# Designing a minibinder against a DUF2591 domain protein

The site on this DUF2591 domain-containing protein from Pseudomonadota posed a problem of mixed chemistry. Exposed aromatic rings and a shallow helical face of glycine and alanine lay beside acidic side chains. A binder had to cover the nonpolar surface without burying polar groups unpaired.

Target sequence: MMRVTSLEGPLLDFWVAKSENLKLLPEPGEDGLRHVNGSGYWHPGTYHPSSDWSQGGAIVANDWYAIEDALIEWFGINWPFIKAITDTPLKWLMRAYVKTKFGDEVEEVENLLPGQ

Starting binder, a 94-residue helical design: SEAEEELTEEDKKDFALFEKIKKAIKEGAPPEKVVELAKPFIEKQGIFQVLFIVRFARKSKNFIKFLKLLIKAVKDKPFKKILEKMLKIAEKKQ

Here is the predicted structure of the unmutated complex.
Amino acid sequence: MMRVTSLEGPLLDFWVAKSENLKLLPEPGEDGLRHVNGSGYWHPGTYHPSSDWSQGGAIVANDWYAIEDALIEWFGINWPFIKAITDTPLKWLMRAYVKTKFGDEVEEVENLLPGQ
Amino acid sequence: SEAEEELTEEDKKDFALFEKIKKAIKEGAPPEKVVELAKPFIEKQGIFQVLFIVRFARKSKNFIKFLKLLIKAVKDKPFKKILEKMLKIAEKKQ
Repeated sequence: MMRVTSLEGPLLDFWVAKSENLKLLPEPGEDGLRHVNGSGYWHPGTYHPSSDWSQGGAIVANDWYAIEDALIEWFGINWPFIKAITDTPLKWLMRAYVKTKFGDEVEEVENLLPGQ
Repeated sequence: SEAEEELTEEDKKDFALFEKIKKAIKEGAPPEKVVELAKPFIEKQGIFQVLFIVRFARKSKNFIKFLKLLIKAVKDKPFKKILEKMLKIAEKKQ
């Protein structure tokens, strides 16, 4: 098991994709480019919610209150003022999102790239 | 463990300002006043502090007006887009 607070980069993006698993599939009337970005669930070359505000920002806007509750559980009411968190905001927002879906720990993943 | 840091003197000042903003919202201050109080966070691009203020303003009867004023005050384009999506969600619930 790996702590969600330790996820970063492609590994964090993978668990965000797992958290959005069904939401990455095409919806009626939507552009199919999202599901063709790889195996239909996740593509490490184009899916970077932890470093791309256009991707991660939508998650924050949709689920802000749950994300905020997760941050409060980890850090208490002072979380918005802890420099280590506020210096890398999108990373911590995505970690908090994964927590809302999977809790504080996730299974370790040895191969992140599709086809491995 | 990397996120556990002791608050600096600057952080304590920010926390005191945040408590003042929470109190103003709870007491029904006009949204123009709330945005003016929040200006130091907006100007330093304190995304977390501003988003946390949005949480406390959500139950205000003037929430939509507050979001509109906040969107005008925020200059960071990605942050503005987050707030615009929150505004769309809030307007759908009216």

All structures and binding outcomes here were computed, not measured. Each variant was built on the working design, the best so far, and compared with it.

## Binder helices 3 and 5 across the site

Applied to the starting binder, F48R with K85Y was predicted to be detrimental to binding. Binder F48 had rested on target W79, P80, I85, T86, P89 and L93, and binder K85 on target A61. The variant could not be placed reliably. A charge in that largely nonpolar patch may have been costly, though the tyrosine could also have contributed.

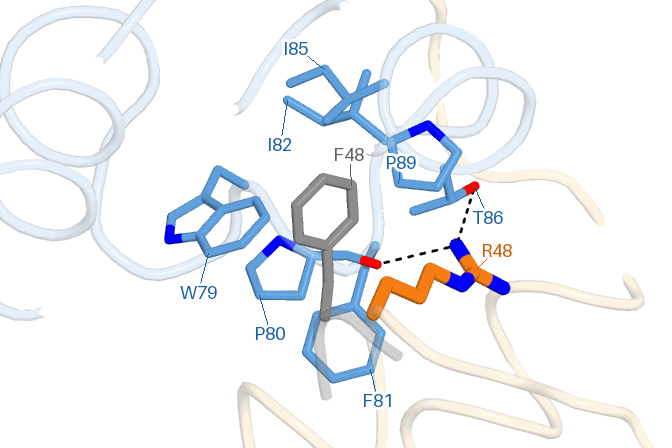
F48R near target W79, P80 and P89, with the old side chain gray, the new one orange and target residues blue. Dashes in these pictures mark polar contacts in a single prediction; only those that persist from model to model count as bonds in the text.

It seemed from the models that F52H left affinity higher, and it entered the working design. The phenylalanine had packed against target E68, I72, I77, W79 and P80. Histidine kept the E68, I77 and P80 contacts and added hydrogen bonds to E68 and the I77 backbone. A ring with polar nitrogens probably suited this border between acidic and nonpolar surface.

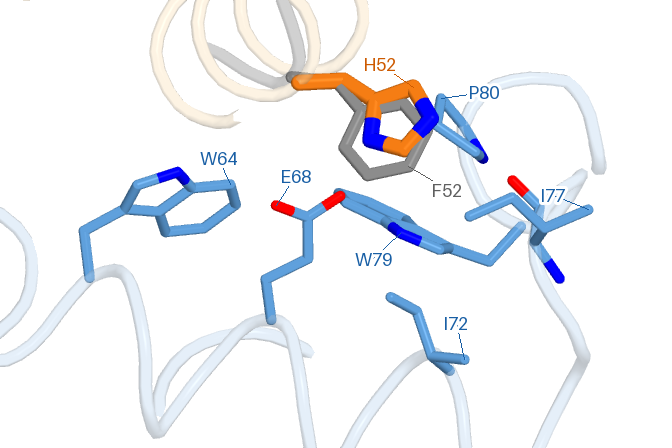
F52H beside target E68, I77 and P80.

Where M86Q and I89A were made together, predicted affinity fell sharply. In helix 5, binder M86 had covered target A61 and W64, and binder I89 had touched target N62. No dependable complex emerged. Making one side chain polar and shortening the other plausibly removed nonpolar cover.

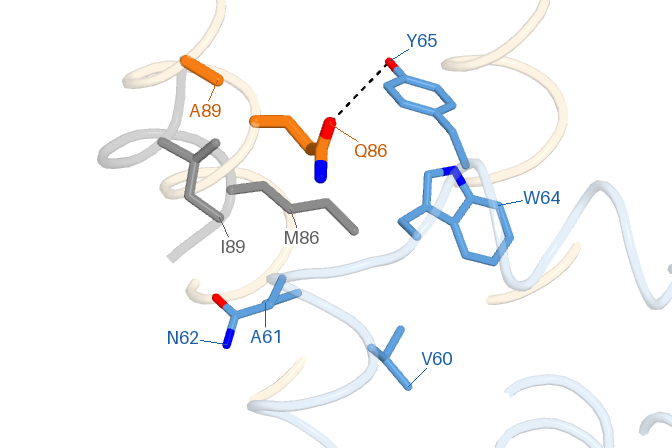
M86Q and I89A opposite target A61, N62 and W64.

With F18Y, F63N and K85L applied, modelled binding was reduced. Binder Y18 still met target F81, and L85 met target A58 and A61 as lysine had. Binder position 63 lost a marginal contact with target Y65, and binder I82 lost target A61. These small shifts did not single out a cause.

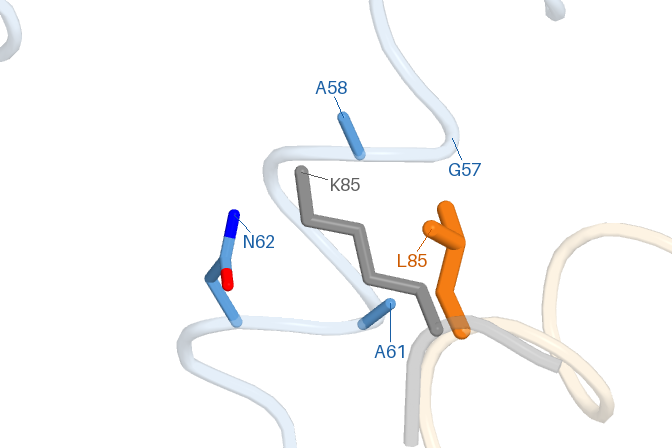
K85L over target A58 and A61.

In silico, H52I with I89F lowered affinity greatly and gave no trustworthy pose. Isoleucine could not supply the histidine's side-chain hydrogen bonds to target E68 and I77, while phenylalanine added bulk where binder I89 had met target N62. Either could have been responsible.

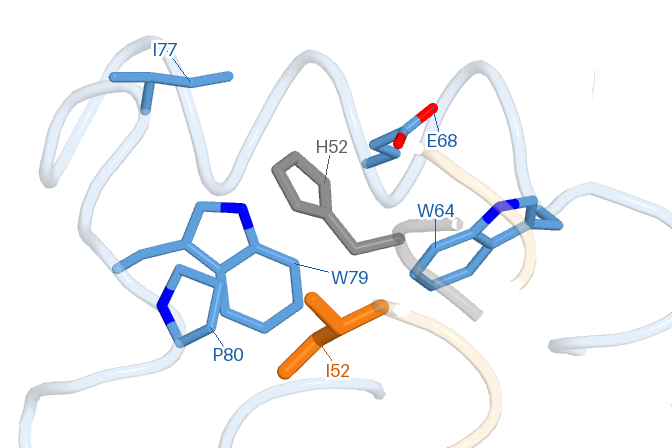
H52I near target E68, I77 and P80.

Applied together, F48H, L51A and H52Y were predicted to be highly detrimental. These helix 3 positions had engaged target W79 and P89, W64, and E68, respectively, and the binder's placement became uncertain. A more polar ring, a shortened side chain and a larger ring in place of histidine probably disturbed too much of the central interface.

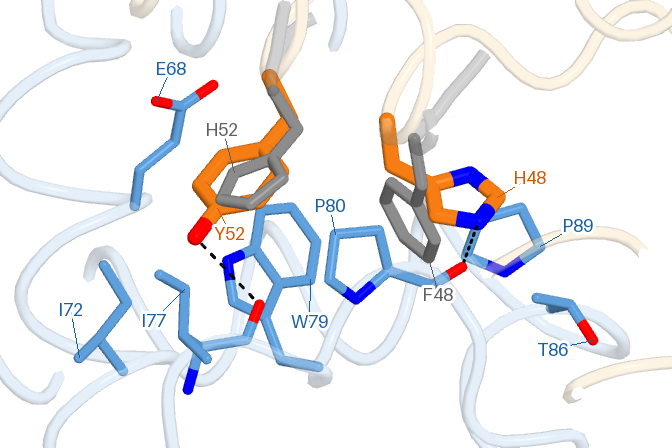
F48H and H52Y facing target E68, I77, W79 and P89.

## The edges around target W53 and Y65

F63W with P78L appeared to leave computed affinity much lower. Binder W63 only grazed target Y65, like the phenylalanine before it, and binder L78 touched target W53 as proline had. Binder R55 lost target Y65, while helix 1 gained contacts. None of this explained so large a drop.

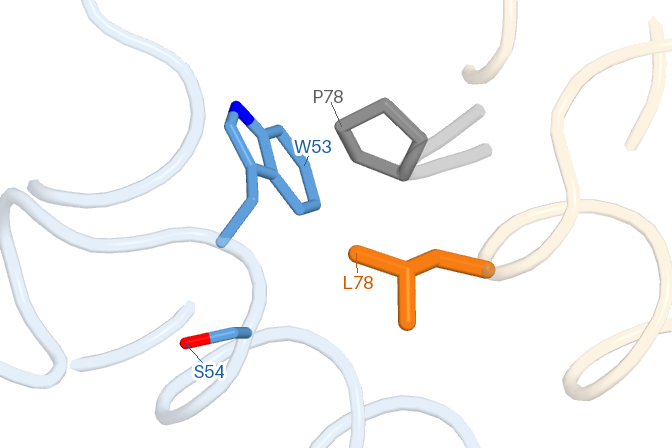
P78L next to target W53 and S54.

Where F48P and P78D were made, predicted affinity climbed, and both joined the working design. Binder P48 kept target W79, P80 and P89 but gave up I85, T86 and L93. Binder D78 stayed against target W53. Proline and aspartate are both common near the start of a helix, so the gain may have come from backbone shape, though neither edit was tested alone.

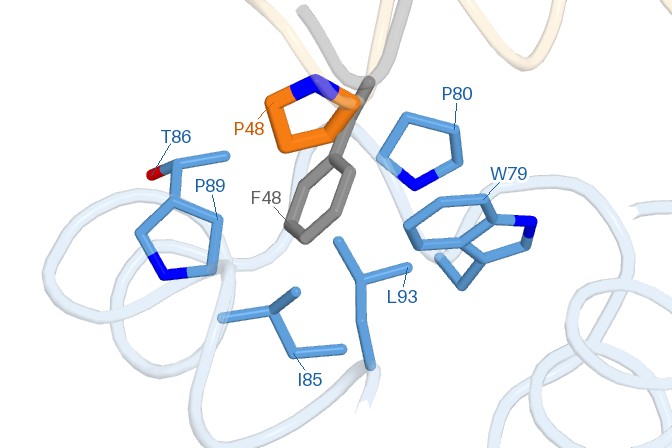
F48P against target W79, P80 and P89.

## The surface around target W64 and E68

With L51F, V54T and F63N applied, modelled binding was greatly reduced. Binder L51 had lain against target W64, whereas F51 met V60 and binder T54 took up the W64 contact. Binder H52 stopped packing on target E68, and position 63 lost its light touch on target Y65. The larger ring may have unsettled the seating of helix 3.

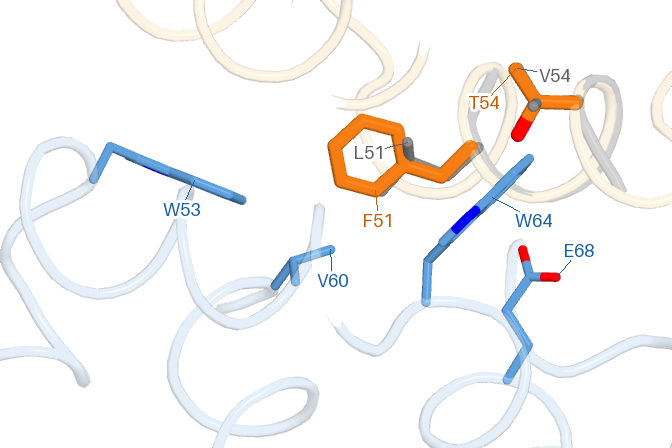
L51F and V54T around target V60 and W64.

In silico, P48F with R55K lowered affinity. Phenylalanine recovered its broad contact with the target, and binder K55 kept the salt bridge to target D69 while adding a hydrogen bond to the Y65 backbone. Binder H52, however, lost its bond to the target I77 backbone. Extra contacts evidently did not guarantee a better fit.

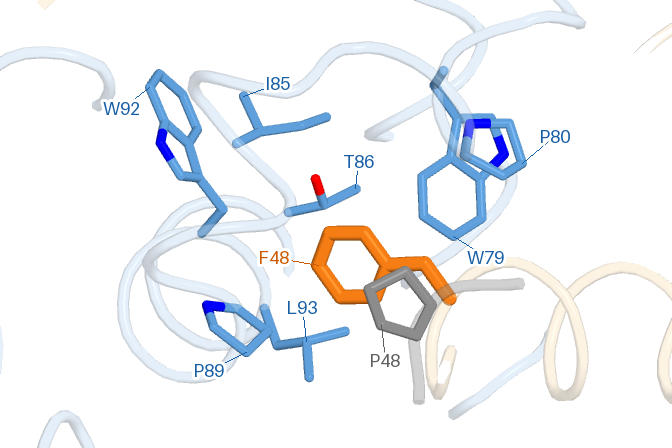
P48F among target W79, P80, T86, P89 and L93.

Applied as a pair, R55N and I82M were predicted to be beneficial, and both were carried forward. Binder N55 gave up the salt bridge to target D69, but hydrogen-bonded to E68 and packed on W64 and Y65. Binder M82 kept target W53 and G57 and traded A61 for V60. The shorter amide may have let helix 3 sit more snugly, as binder P48 reached target T86 and L51 reached target L93. The H52 bond to target I77 was lost here too, so it was apparently dispensable.

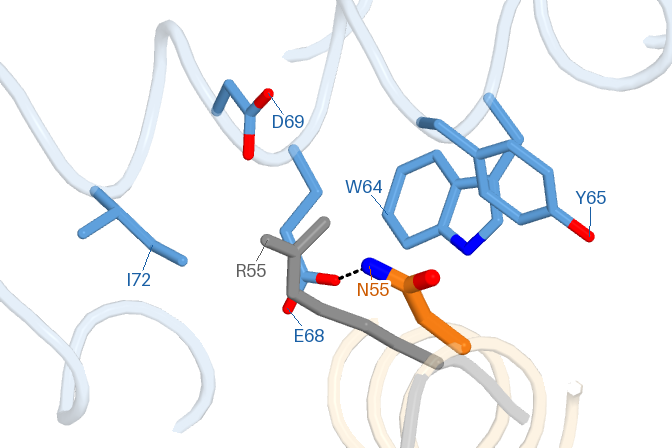
R55N beside target W64, Y65, E68 and D69.

## The flanks at target A61 and F81

It seemed that M82I with K85R left predicted affinity about where it was, and the working design stood. Binder I82 returned from target V60 to A61, and binder R85 added a hydrogen bond to target N62 while still covering A58 and A61. Lost contacts with target T86 and L93 may have offset that bond.

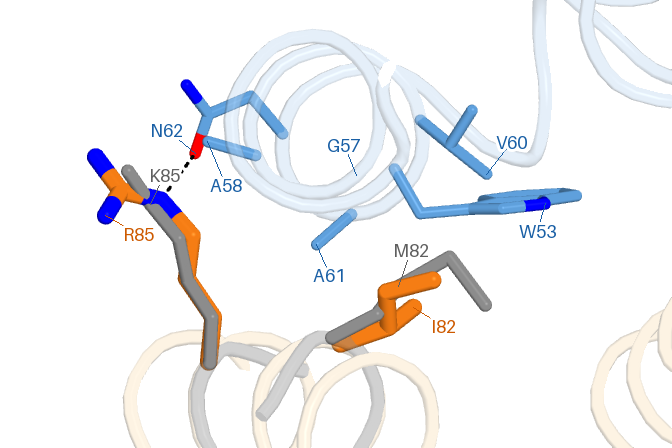
M82I and K85R along target W53, G57, A61 and N62.

Where E5N and F15N were made in helix 1, computed affinity dropped steeply. Binder position 5 had no lasting contact in either form. Binder F15 had packed on target N78 and F81, whereas N15 hydrogen-bonded to the backbones of target F75 and I77 in a different binding pose. Losing the aromatic ring may have released this end of the binder.

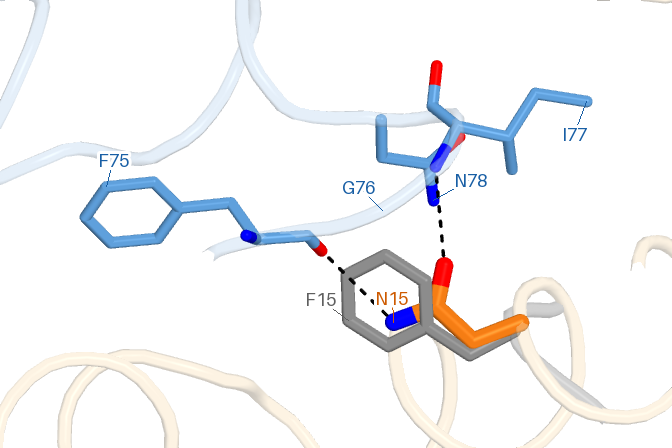
F15N near target F75, G76, I77 and N78, with the old binder laid onto the new pose.

With E2Y, R58Q and M82K applied, predicted binding was severely reduced, and no convincing pose remained. Binder E2 had made no steady contact, R58 had packed on target Y65, and M82 had covered target W53, G57 and V60. A lysine charge on that nonpolar face was a plausible cause, as was the shorter side chain at 58.

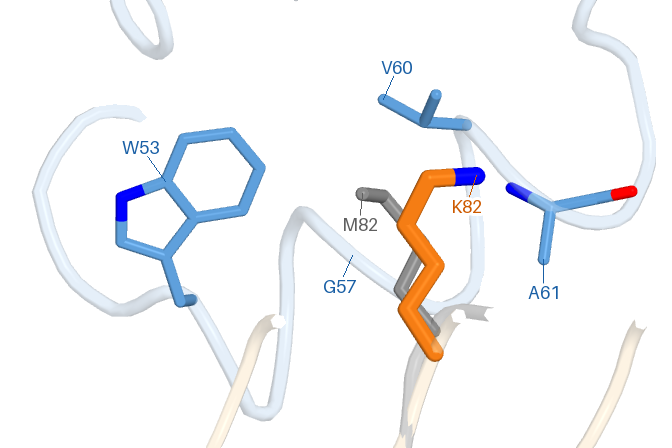
M82K facing target W53, G57, V60 and A61.

In silico, A3F with K85R did not appreciably alter affinity, and neither edit was kept. Binder F3 reached target F75 and W92, where alanine had made no regular contact, and binder R85 again hydrogen-bonded to target N62. These peripheral additions seemed to count for little.

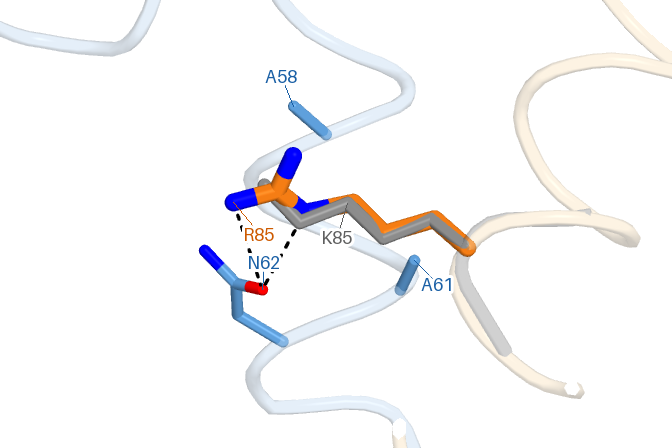
K85R beside target A58, A61 and N62.

Applied together, A38L, M82I and K85R were predicted to be beneficial, and all were adopted. Binder I82 covered target W53, G57 and A61, and R85 lay on target A58 and A61 without the N62 bond. Those two edits had been neutral as a pair, which pointed to A38L, at least in their company. Position 38, in helix 2, had no steady target contact before or after, so the leucine may have acted through the binder's own packing.

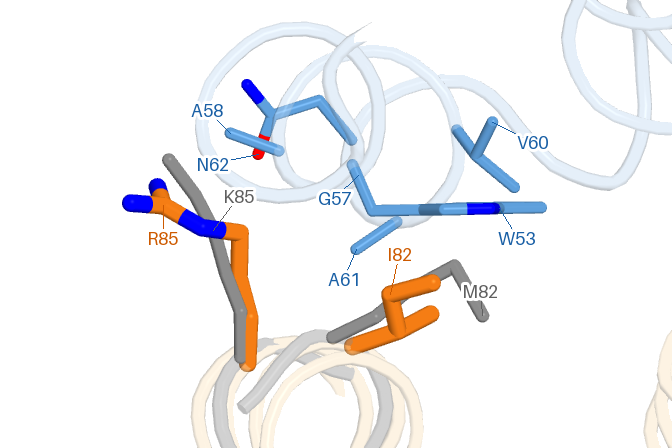
M82I and K85R over target W53, G57, A58 and A61.

## What the target favors

That last variant was the best overall, with a confidently modelled interface and far better predicted binding than the start. It carried A38L, F48P, F52H, R55N, P78D and K85R.

Final binder: SEAEEELTEEDKKDFALFEKIKKAIKEGAPPEKVVELLKPFIEKQGIPQVLHIVNFARKSKNFIKFLKLLIKAVKDKDFKKILERMLKIAEKKQ

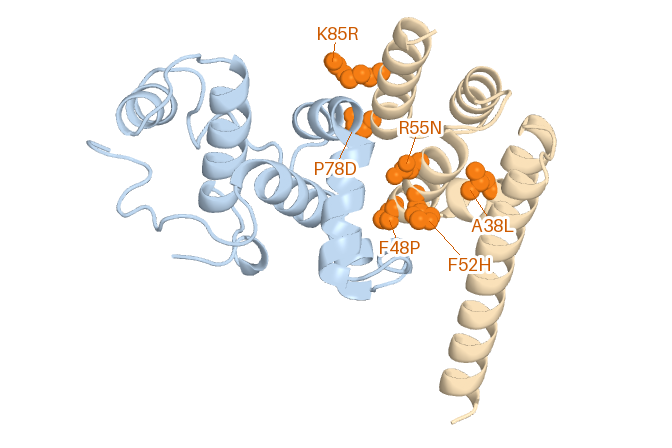
The whole final complex, with the target pale blue, the binder pale orange and side chains that differ from the start as orange spheres.

The predictions favored an interface carried by binder helices 3 and 5. In helix 3, that meant a compact proline at 48 against target W79, P80 and P89, leucine at 51 on target W64, and histidine at 52 and asparagine at 55 hydrogen-bonding to target E68. Histidine had the clearest support, having been tested alone. In helix 5, the models favored isoleucine or methionine at 82 over target W53 and G57, methionine at 86 on target A61 and W64, and lysine or arginine at 85, with aspartate accepted at 78. Aromatic binder residues covered target F81.

The models argued against positive charge at binder positions 48 or 82, resizing L51, replacing H52 with isoleucine or tyrosine, and making F15 or M86 polar. Each of those warnings came from combined edits and remained an inference.